Variants of a minibinder against a Bacillaceae response regulator

The target was a response regulator transcription factor from Bacillaceae.

Target sequence: MNSCLSLSRKGEKVENASELHLTERESMILGLLAEGYDNKKIGSYLFLSEHTVRDYVSSLMTKLKAKNRTQVVASAFRLGLLN

Starting binder sequence: QSLPEALQNLALAARGGLPSATDSPRESLEERGERSRGYRAVLRAWIRYRRTGDVRGFLRALRRIREDAILARVMARRRERFDEKYEEAERAAR

Backbone model:
Amino acid sequence: MNSCLSLSRKGEKVENASELHLTERESMILGLLAEGYDNKKIGSYLFLSEHTVRDYVSSLMTKLKAKNRTQVVASAFRLGLLN
Amino acid sequence: QSLPEALQNLALAARGGLPSATDSPRESLEERGERSRGYRAVLRAWIRYRRTGDVRGFLRALRRIREDAILARVMARRRERFDEKYEEAERAAR
């Protein structure tokens, strides 16, 4: 078993985290989401428009099978992507 | 490339993407946790730089992360890219 994360199929995720690949930018945005910053502030820190940040957050929700940004962060901690 | 862009590229390189199980099949959960904590330190250094404008402080923080024995081991797959972006950022900061 190369990933313990795939064993927790409690309906929280369709795919296990071992098959997930986030780009460098997506990973950094995930970290800023976990710090509690809104899209406007994230854009300010990363030189991105708020619209572009919204697109990244949508991509993270899709990749993590999360319904909202709070679930993105919760899933990331549970999967060991954040600590 | 401007100085802010070079510094951001360094932060991105140090942050890296998330590994798949096939990329790091022998990485323990503790090692994954250590890598995640290191990447968070990079993020906090970036936030501090954006709030204060302290370029030298940012580069010192990234150098300490680069020289950390645990992080050096867990970042080995991306070390070459990290080093490249670090040198680019130092050149831009001159």
């Amino acid at each position: 078993m190369n990933s313990c994360l795939s064993l927790s199929r409690k309906g929280e995720k369709v795919e296990n985290a071992s098959e997930l690949h986030l780009t460098e930018r997506e990973s950094m945005i995930l970290g800023l989401l976990a710090e509690g910053y809104d899209n406007k502030k994230i854009g300010s820190y990363l030189f991105l428009s708020e619209h572009t940040v919204r697109d990244y957050v949508s991509s993270l929700m899709t990749k993590l099978k999360a319904k909202n940004r709070t679930q993105v962060v919760a899933s990331a901690f549970r999967l060991g992507l954040l600590n | 490339q401007s100085l802010p862009e070079a510094l951001q590229n360094l932060a991105l390189a140090a942050r890296g993407g998330l590994p798949s199980a096939t990329d790091s099949p022998r990485e323990s959960l503790e090692e994954r946790g250590e890598r995640s904590r290191g990447y968070r330190a990079v993020l906090r250094a970036w936030i501090r730089y954006r709030r204060t404008g302290d370029v030298r402080g940012f580069l010192r923080a990234l150098r300490r992360i680069r020289e950390d024995a645990i992080l050096a081991r867990v970042m080995a797959r991306r070390r070459e890219r990290f080093d490249e972006k670090y040198e680019e950022a130092e050149r831009a900061a001159r």

All structures and changes in binding described here were computed, and none was confirmed by measurement.

1. The first mutant binder carried glutamine in place of Arg15, valine in place of Leu18, threonine in place of Arg40 and serine in place of Ile47. On the target, Arg15 had touched Ser27 and Met28; Leu18, Leu22 and Leu81; Arg40, Asn83; and Ile47, Leu32, Tyr37 and Tyr45. The mutant was predicted to bind far less tightly than the starting design, which remained the current lead. The pose changed and none of the new residues held a steady contact, suggesting that the shorter side chains gave up needed packing and hydrogen bonds.

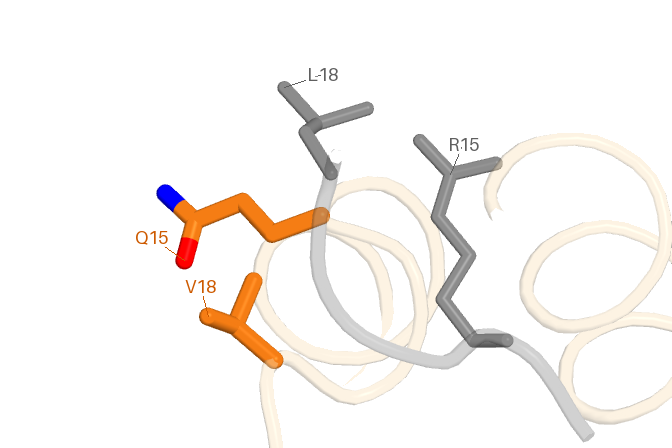
Glutamine in place of Arg15 and valine in place of Leu18, with the old binder overlaid on the new pose (old side chains gray, new orange; target residues, elsewhere blue, are too distant to draw). Dashes in these pictures mark polar contacts in a single prediction; a bond that most other predictions lack is treated as absent in the text.

2. Serine was put in place of Arg15, glutamine in place of Pro19, glycine in place of Asp23 and arginine in place of Leu29. Arg15 had contacted target Ser27 and Met28, Pro19 had grazed target Leu20, and the others had no steady partner. Per the model, binding moved sharply upward, and this mutant became the current lead. In a shifted pose, Gln19 hydrogen-bonded to target Ser27 and packed against target Leu81, while binder Ala11 and Thr22 gained contacts. Exchanging a proline in helix 1 for a hydrogen-bond donor plausibly helped, although that replacement was not tested alone.

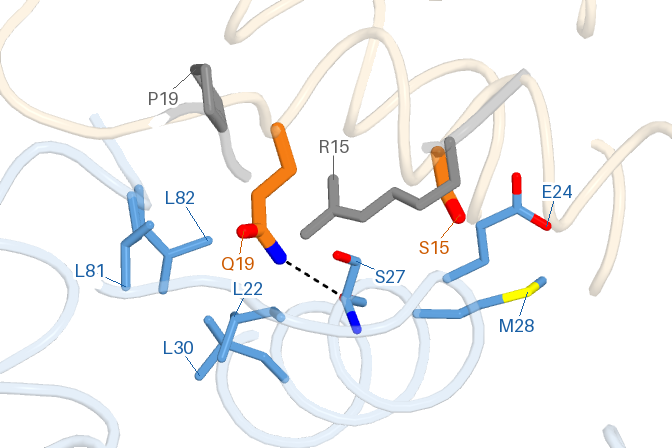
Serine in place of Arg15 and glutamine in place of Pro19, with target Glu24, Ser27, Met28 and Leu81.

3. This mutant had serine in place of Gly16, which had brushed target Glu24 and Ser27, and proline in place of Arg44, which had formed a salt bridge with target Glu35. In silico, affinity declined steeply relative to the current lead. Ser16 rested against target Glu24, but the salt bridge vanished, and binder Arg32, Ser36 and Tyr39 lost contacts. Proline, lacking a backbone amide hydrogen, probably disturbed helix 2.

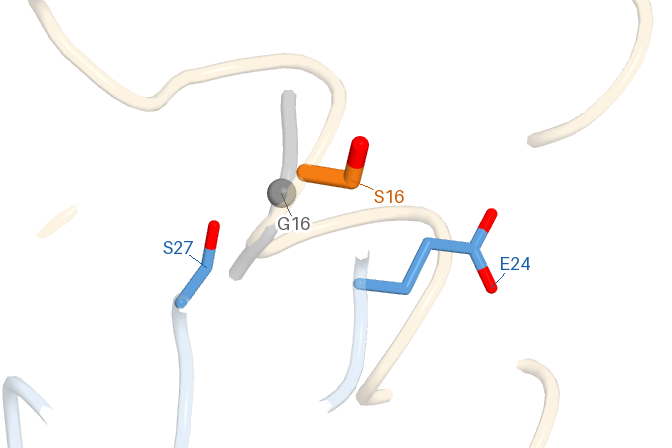
Serine in place of Gly16, with target Glu24 and Ser27.

4. Helix 2 received tyrosine in place of Arg50 and isoleucine in place of Arg51. Arg50 had hydrogen-bonded to the backbone of target Ser44 and Tyr45 and lain against Tyr45 and Phe47; Arg51 had hydrogen-bonded to target Tyr45. Predicted affinity was severely compromised. Tyr50 kept the aromatic packing and the Ser44 bond, whereas Ile51 made no lasting contact. The loss of hydrogen bonding to target Tyr45 may have been the cause.

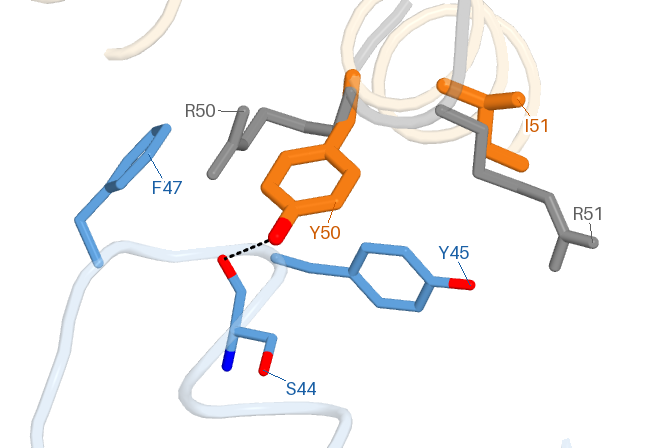
Tyrosine in place of Arg50 and isoleucine in place of Arg51, with target Ser44, Tyr45 and Phe47.

5. The replacements were glutamine in place of Leu12, histidine in place of Ala13, and leucine in place of both Trp46 and Arg51. Leu12 had covered target Glu24, Arg25 and Met28, and Ala13 had grazed Glu24. Trp46 had spanned target Met28 and Tyr45 through Phe47, and Arg51 had bonded to Tyr45. The set was predicted to be highly detrimental to binding. No reliable pose emerged, perhaps because hydrophobic packing around target Met28 was eroded on two binder helices at once.

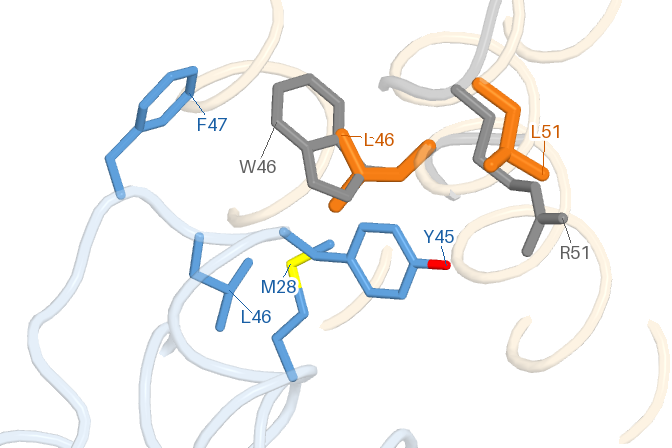
Leucine in place of Trp46 and Arg51, overlaid on the earlier pose, with target Met28, Tyr45, Leu46 and Phe47.

6. Glutamine stood in place of Arg32, which had touched target Asn83, and phenylalanine in place of Leu43, which had sat against target Met28 and Gly31. The modelled complex was far less tight than that of the current lead. Phe43 additionally reached target Leu32 and Glu35, and binder Ser15 and Ser20 gained hydrogen bonds, while Thr22 left target Leu81. These contacts did not readily explain the decline, though the larger ring may have fitted poorly.

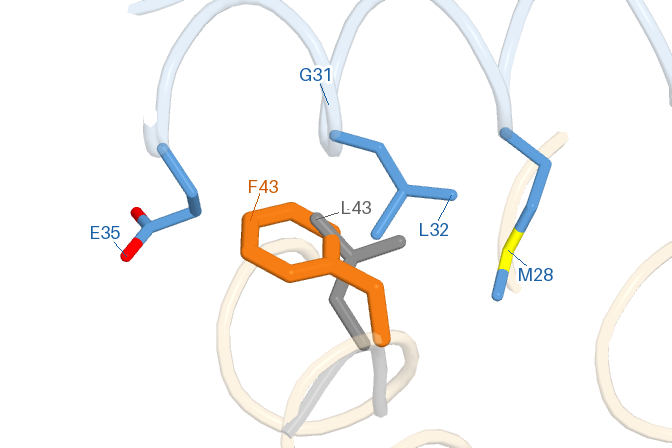
Phenylalanine in place of Leu43, with target Met28, Gly31, Leu32 and Glu35.

7. This mutant carried alanine in place of Arg40 and Leu43, methionine in place of Arg44 and leucine in place of Ile47. Arg40 had only skimmed the target, Arg44 had paired with target Glu35, and the other two had covered target Met28, Gly31, Leu32, Tyr37 and Tyr45. Computed binding moved sharply downward. The binder could not be placed with confidence, consistent with helix 2 losing both nonpolar bulk and a salt bridge.

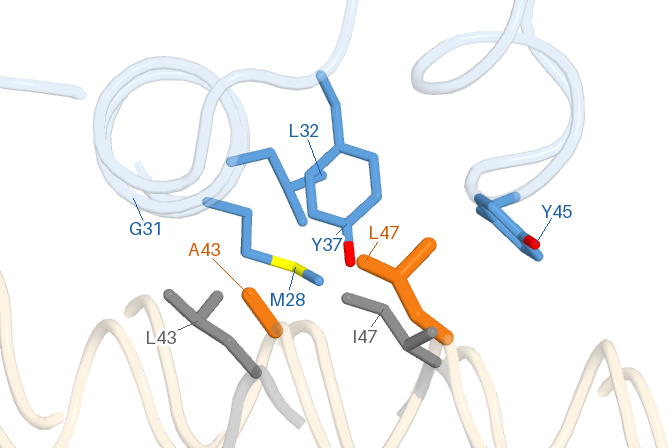
Leucine in place of Ile47 and alanine in place of Leu43, with target Met28, Gly31, Leu32, Tyr37 and Tyr45.

8. Glutamate was put in place of Ala13, histidine in place of Gly16, leucine in place of Tyr39 and tryptophan in place of Arg51. The first two had lightly touched target Glu24, Tyr39 had hydrogen-bonded to the backbone of target Ser27 and Gly31, and Arg51 to target Tyr45. In silico, affinity fell far below that of the current lead. The pose was uncertain. Leucine's inability to form the tyrosine's hydrogen bonds, or repulsion between Glu13 and target Glu24, could have contributed.

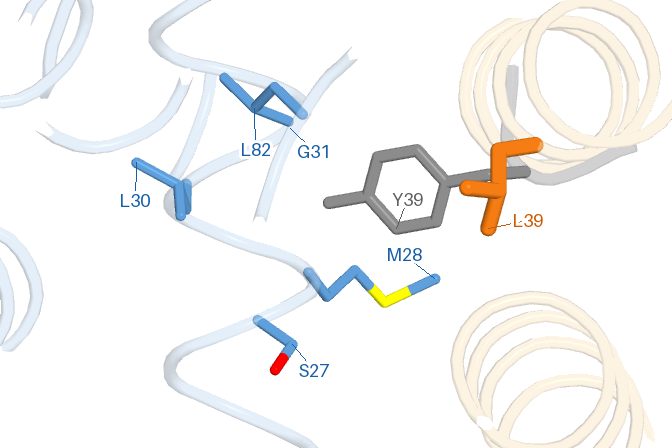
Leucine in place of Tyr39, with target Ser27, Gly31 and Leu82.

9. The binder received leucine in place of Ala11, serine in place of Ala13, phenylalanine in place of Arg50 and lysine in place of Arg78. Ala11 had packed against target Met28, Ala13 had grazed target Glu24, Arg50 had engaged target Ser44, Tyr45 and Phe47, and Arg78 had no steady partner. Predicted affinity was heavily compromised, and no dependable pose was found. Crowding at position 11 and lost hydrogen bonds at position 50 were possible causes.

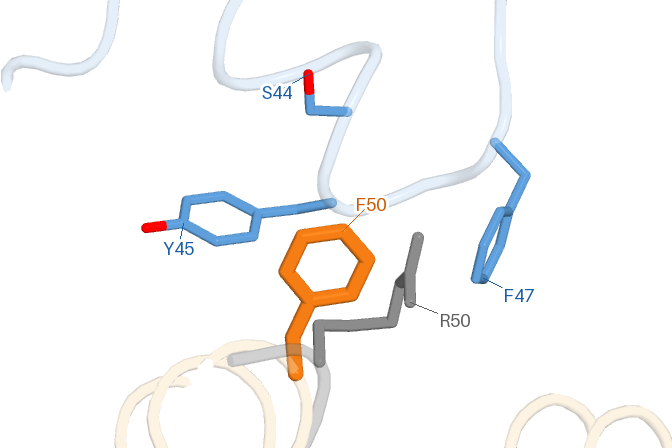
Phenylalanine in place of Arg50, with target Ser44, Tyr45 and Phe47.

10. Asparagine in place of Arg50 was paired with methionine in place of Arg51; together the arginines had held target Ser44, Tyr45 and Phe47. The pair was expected to be strongly detrimental to binding. Asn50 merely packed against target Tyr45, Met51 scarcely reached it, and binder Ala11, Gln19 and Thr22 lost contacts, although Gln19 gained target Leu22. Asparagine, though polar, was probably too short to reach the target backbone.

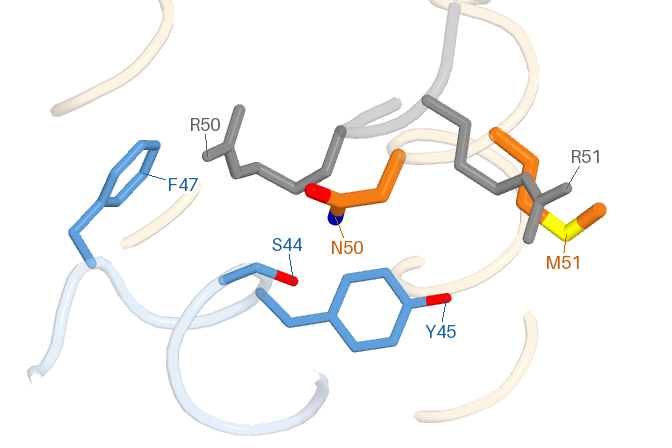
Asparagine in place of Arg50 and methionine in place of Arg51, with target Ser44, Tyr45 and Phe47.

11. This mutant had phenylalanine in place of Gln8, isoleucine in place of Ser20, arginine in place of Ser36 and lysine in place of Arg50. Ser20 had made no steady contact, but the others had hydrogen-bonded to the target backbone: Gln8 at Leu46, Ser36 at Asn83, and Arg50 at Ser44 and Tyr45. The mutant was predicted to bind much less tightly than the current lead. Its pose was unresolved, possibly because several backbone anchors were altered together.

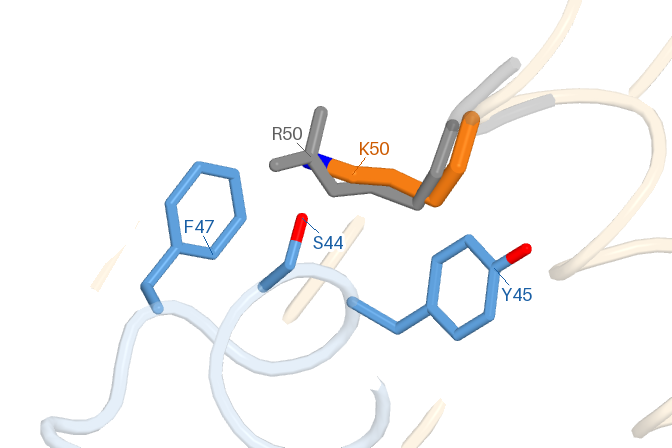
Lysine in place of Arg50, overlaid on the earlier pose, with target Ser44, Tyr45 and Phe47.

12. A binder loop received valine in place of Thr22 and leucine in place of Gly23, and helix 2 threonine in place of Arg35 and tyrosine in place of Arg50. Thr22 had touched target Leu79 through Leu81, Gly23 nothing steadily, Arg35 target Gly80 and Asn83 faintly, and Arg50 target Ser44, Tyr45 and Phe47. Per the model, binding moved downward. Leu23 found target Leu20 and Leu79, and Val22 kept target Gly80 and Leu81, but Tyr50 made no hydrogen bonds, a loss that may have outweighed the added packing.

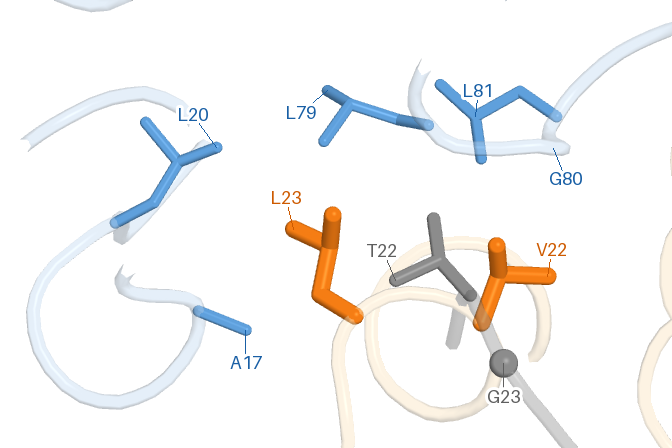
Valine in place of Thr22 and leucine in place of Gly23, with target Leu20, Leu79, Gly80 and Leu81.

13. The replacements were arginine in place of Gln8, proline in place of Ser15, methionine in place of Tyr39 and leucine in place of Arg51. Ser15 had made only glancing contacts, whereas Gln8 had hydrogen-bonded to target Leu46, Tyr39 to target Ser27 and Gly31, and Arg51 to target Tyr45. In silico, affinity declined greatly. No trustworthy pose resulted; a proline within helix 1 and the removal of hydrogen-bonding groups were both plausible reasons.

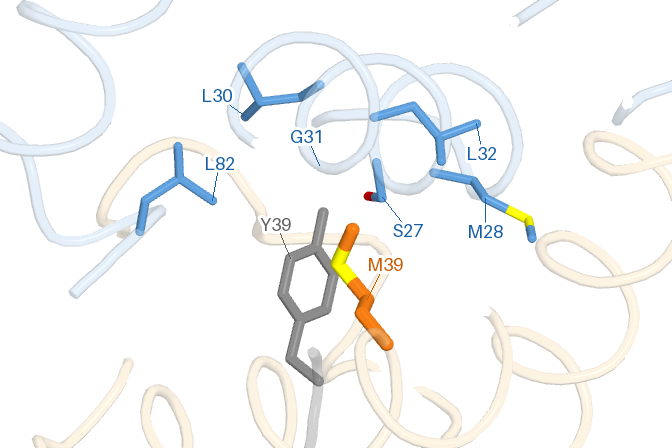
Methionine in place of Tyr39, overlaid on the earlier pose, with target Ser27, Gly31 and Leu82.

14. Asparagine stood in place of Gln19, histidine in place of Arg32, methionine in place of Trp46 and isoleucine in place of Arg50. Gln19 had engaged target Ser27 and Leu81, Arg32 target Asn83, and both Trp46 and Arg50 target Tyr45 and Phe47. Computed affinity was severely compromised, and the binder's position was uncertain. Methionine and isoleucine side chains cannot donate hydrogen bonds to the target Tyr45 backbone, which may have accounted for part of the loss.

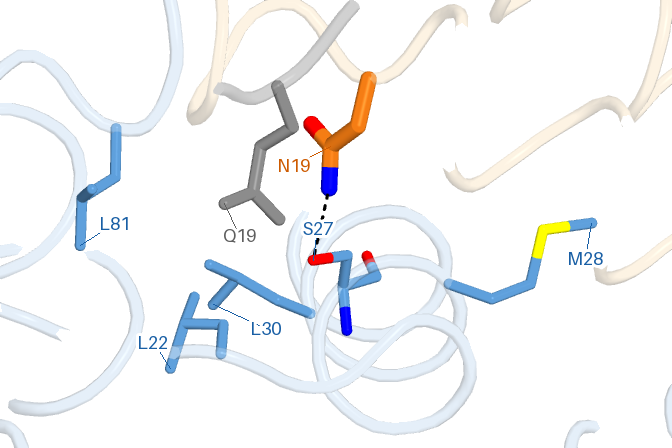
Asparagine in place of Gln19, with target Leu22, Ser27 and Leu81.

15. This mutant carried proline in place of Arg40, which had brushed target Glu35 and Asn83, and isoleucine in place of Arg50, which had bonded to target Ser44 and Tyr45. The pair was predicted to be very detrimental to binding. No reliable pose was obtained. Proline may have distorted helix 2, compounding the loss of the Arg50 hydrogen bonds.

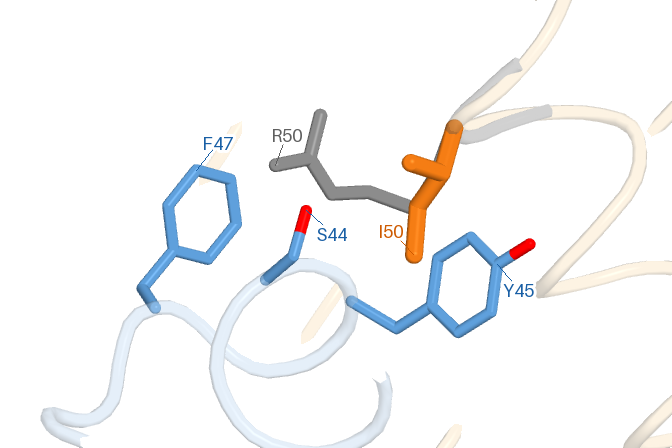
Isoleucine in place of Arg50, overlaid on the earlier pose, with target Ser44, Tyr45 and Phe47.

16. Alanine was put in place of Glu31, which had no steady contact, and leucine in place of Ile47, which had nestled against target Leu32, Tyr37 and Tyr45. The modelled complex was less tight than that of the current lead. Leu47 kept the same partners, but binder Arg44 lost its salt bridge to target Glu35, and Thr22 its packing against target Leu81. The different branching of leucine may have changed how the helix was seated.

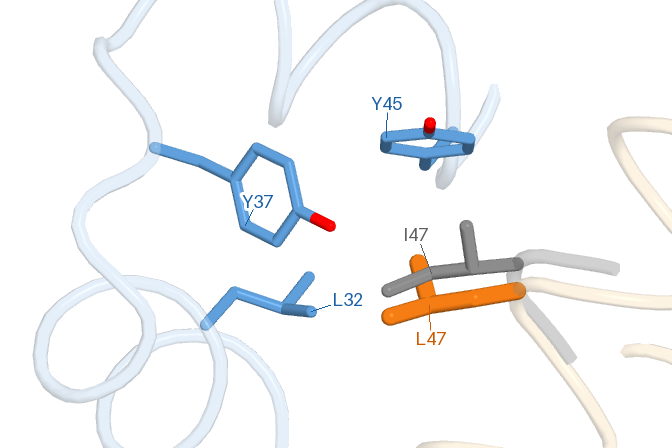
Leucine in place of Ile47, with target Leu32, Tyr37 and Tyr45.

17. Phenylalanine in place of Gln8 was combined with arginine in place of Ser36; the old residues had hydrogen-bonded to the backbone of target Leu46 and Asn83, respectively. Predicted binding moved steeply downward, with no well-defined pose. These two replacements from mutant 11 thus sufficed for a large loss, perhaps by disrupting those bonds, but their effects could not be separated.

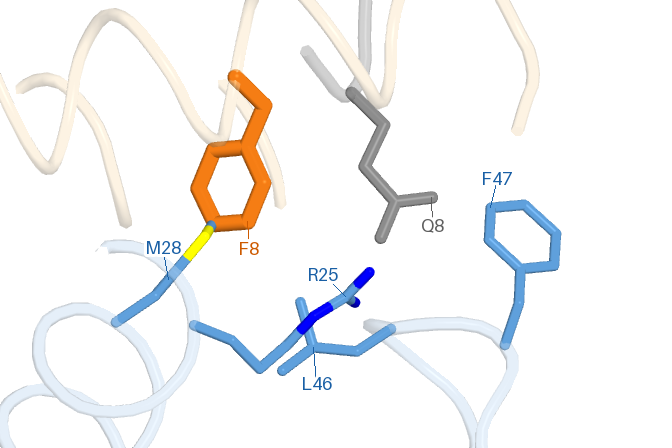
Phenylalanine in place of Gln8, overlaid on the earlier pose, with target Arg25, Met28, Leu46 and Phe47.

18. Leucine in place of Ser36 was combined with glutamate in place of Arg51; the old residues had hydrogen-bonded to target Asn83 and Tyr45, respectively. In silico, affinity improved over the current lead, and both replacements were kept. Leu36 packed against target Leu81, Leu82 and Asn83. Glu51 retained a hydrogen bond to target Tyr45, packed against it and added a salt bridge with target Lys41. Nonpolar packing, charge pairing or both could have supplied the gain.

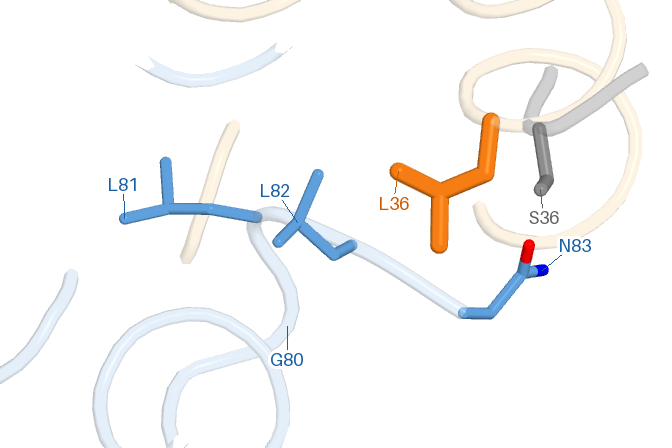
Leucine in place of Ser36, with target Gly80, Leu81, Leu82 and Asn83.

Mutant 18 ranked best overall and was predicted to bind far better than the starting design, through a confidently modelled interface. It carried Ser15, Gln19, Gly23 and Arg29 from mutant 2, together with Leu36 and Glu51.

Final binder sequence: QSLPEALQNLALAASGGLQSATGSPRESREERGERLRGYRAVLRAWIRYRETGDVRGFLRALRRIREDAILARVMARRRERFDEKYEEAERAAR

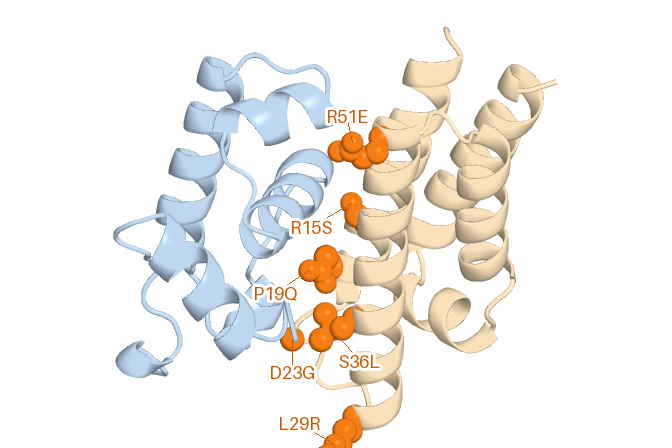
The final complex, with the target pale blue, the binder pale orange and side chains that differ from the start as orange spheres.

The predictions favored an interface carried by binder helices 1 and 2, although no replacement was tested singly. Hydrophobic side chains suited its center: binder Leu12, Leu43 and Trp46 around target Met28, Ile47 against target Leu32, Tyr37 and Tyr45, and Leu36 against the target's terminal leucines. Hydrogen-bond donors able to reach the target backbone were favored at binder Gln8, Gln19, Tyr39, Trp46 and Arg50. Complementary charges completed the site, with binder Arg44, Glu51 and Arg81 facing target Glu35, Lys41 and Glu24, respectively. The predictions disfavored mutants that put proline into either helix, resized Leu43, altered Ile47 or replaced Arg50, even where new contacts appeared.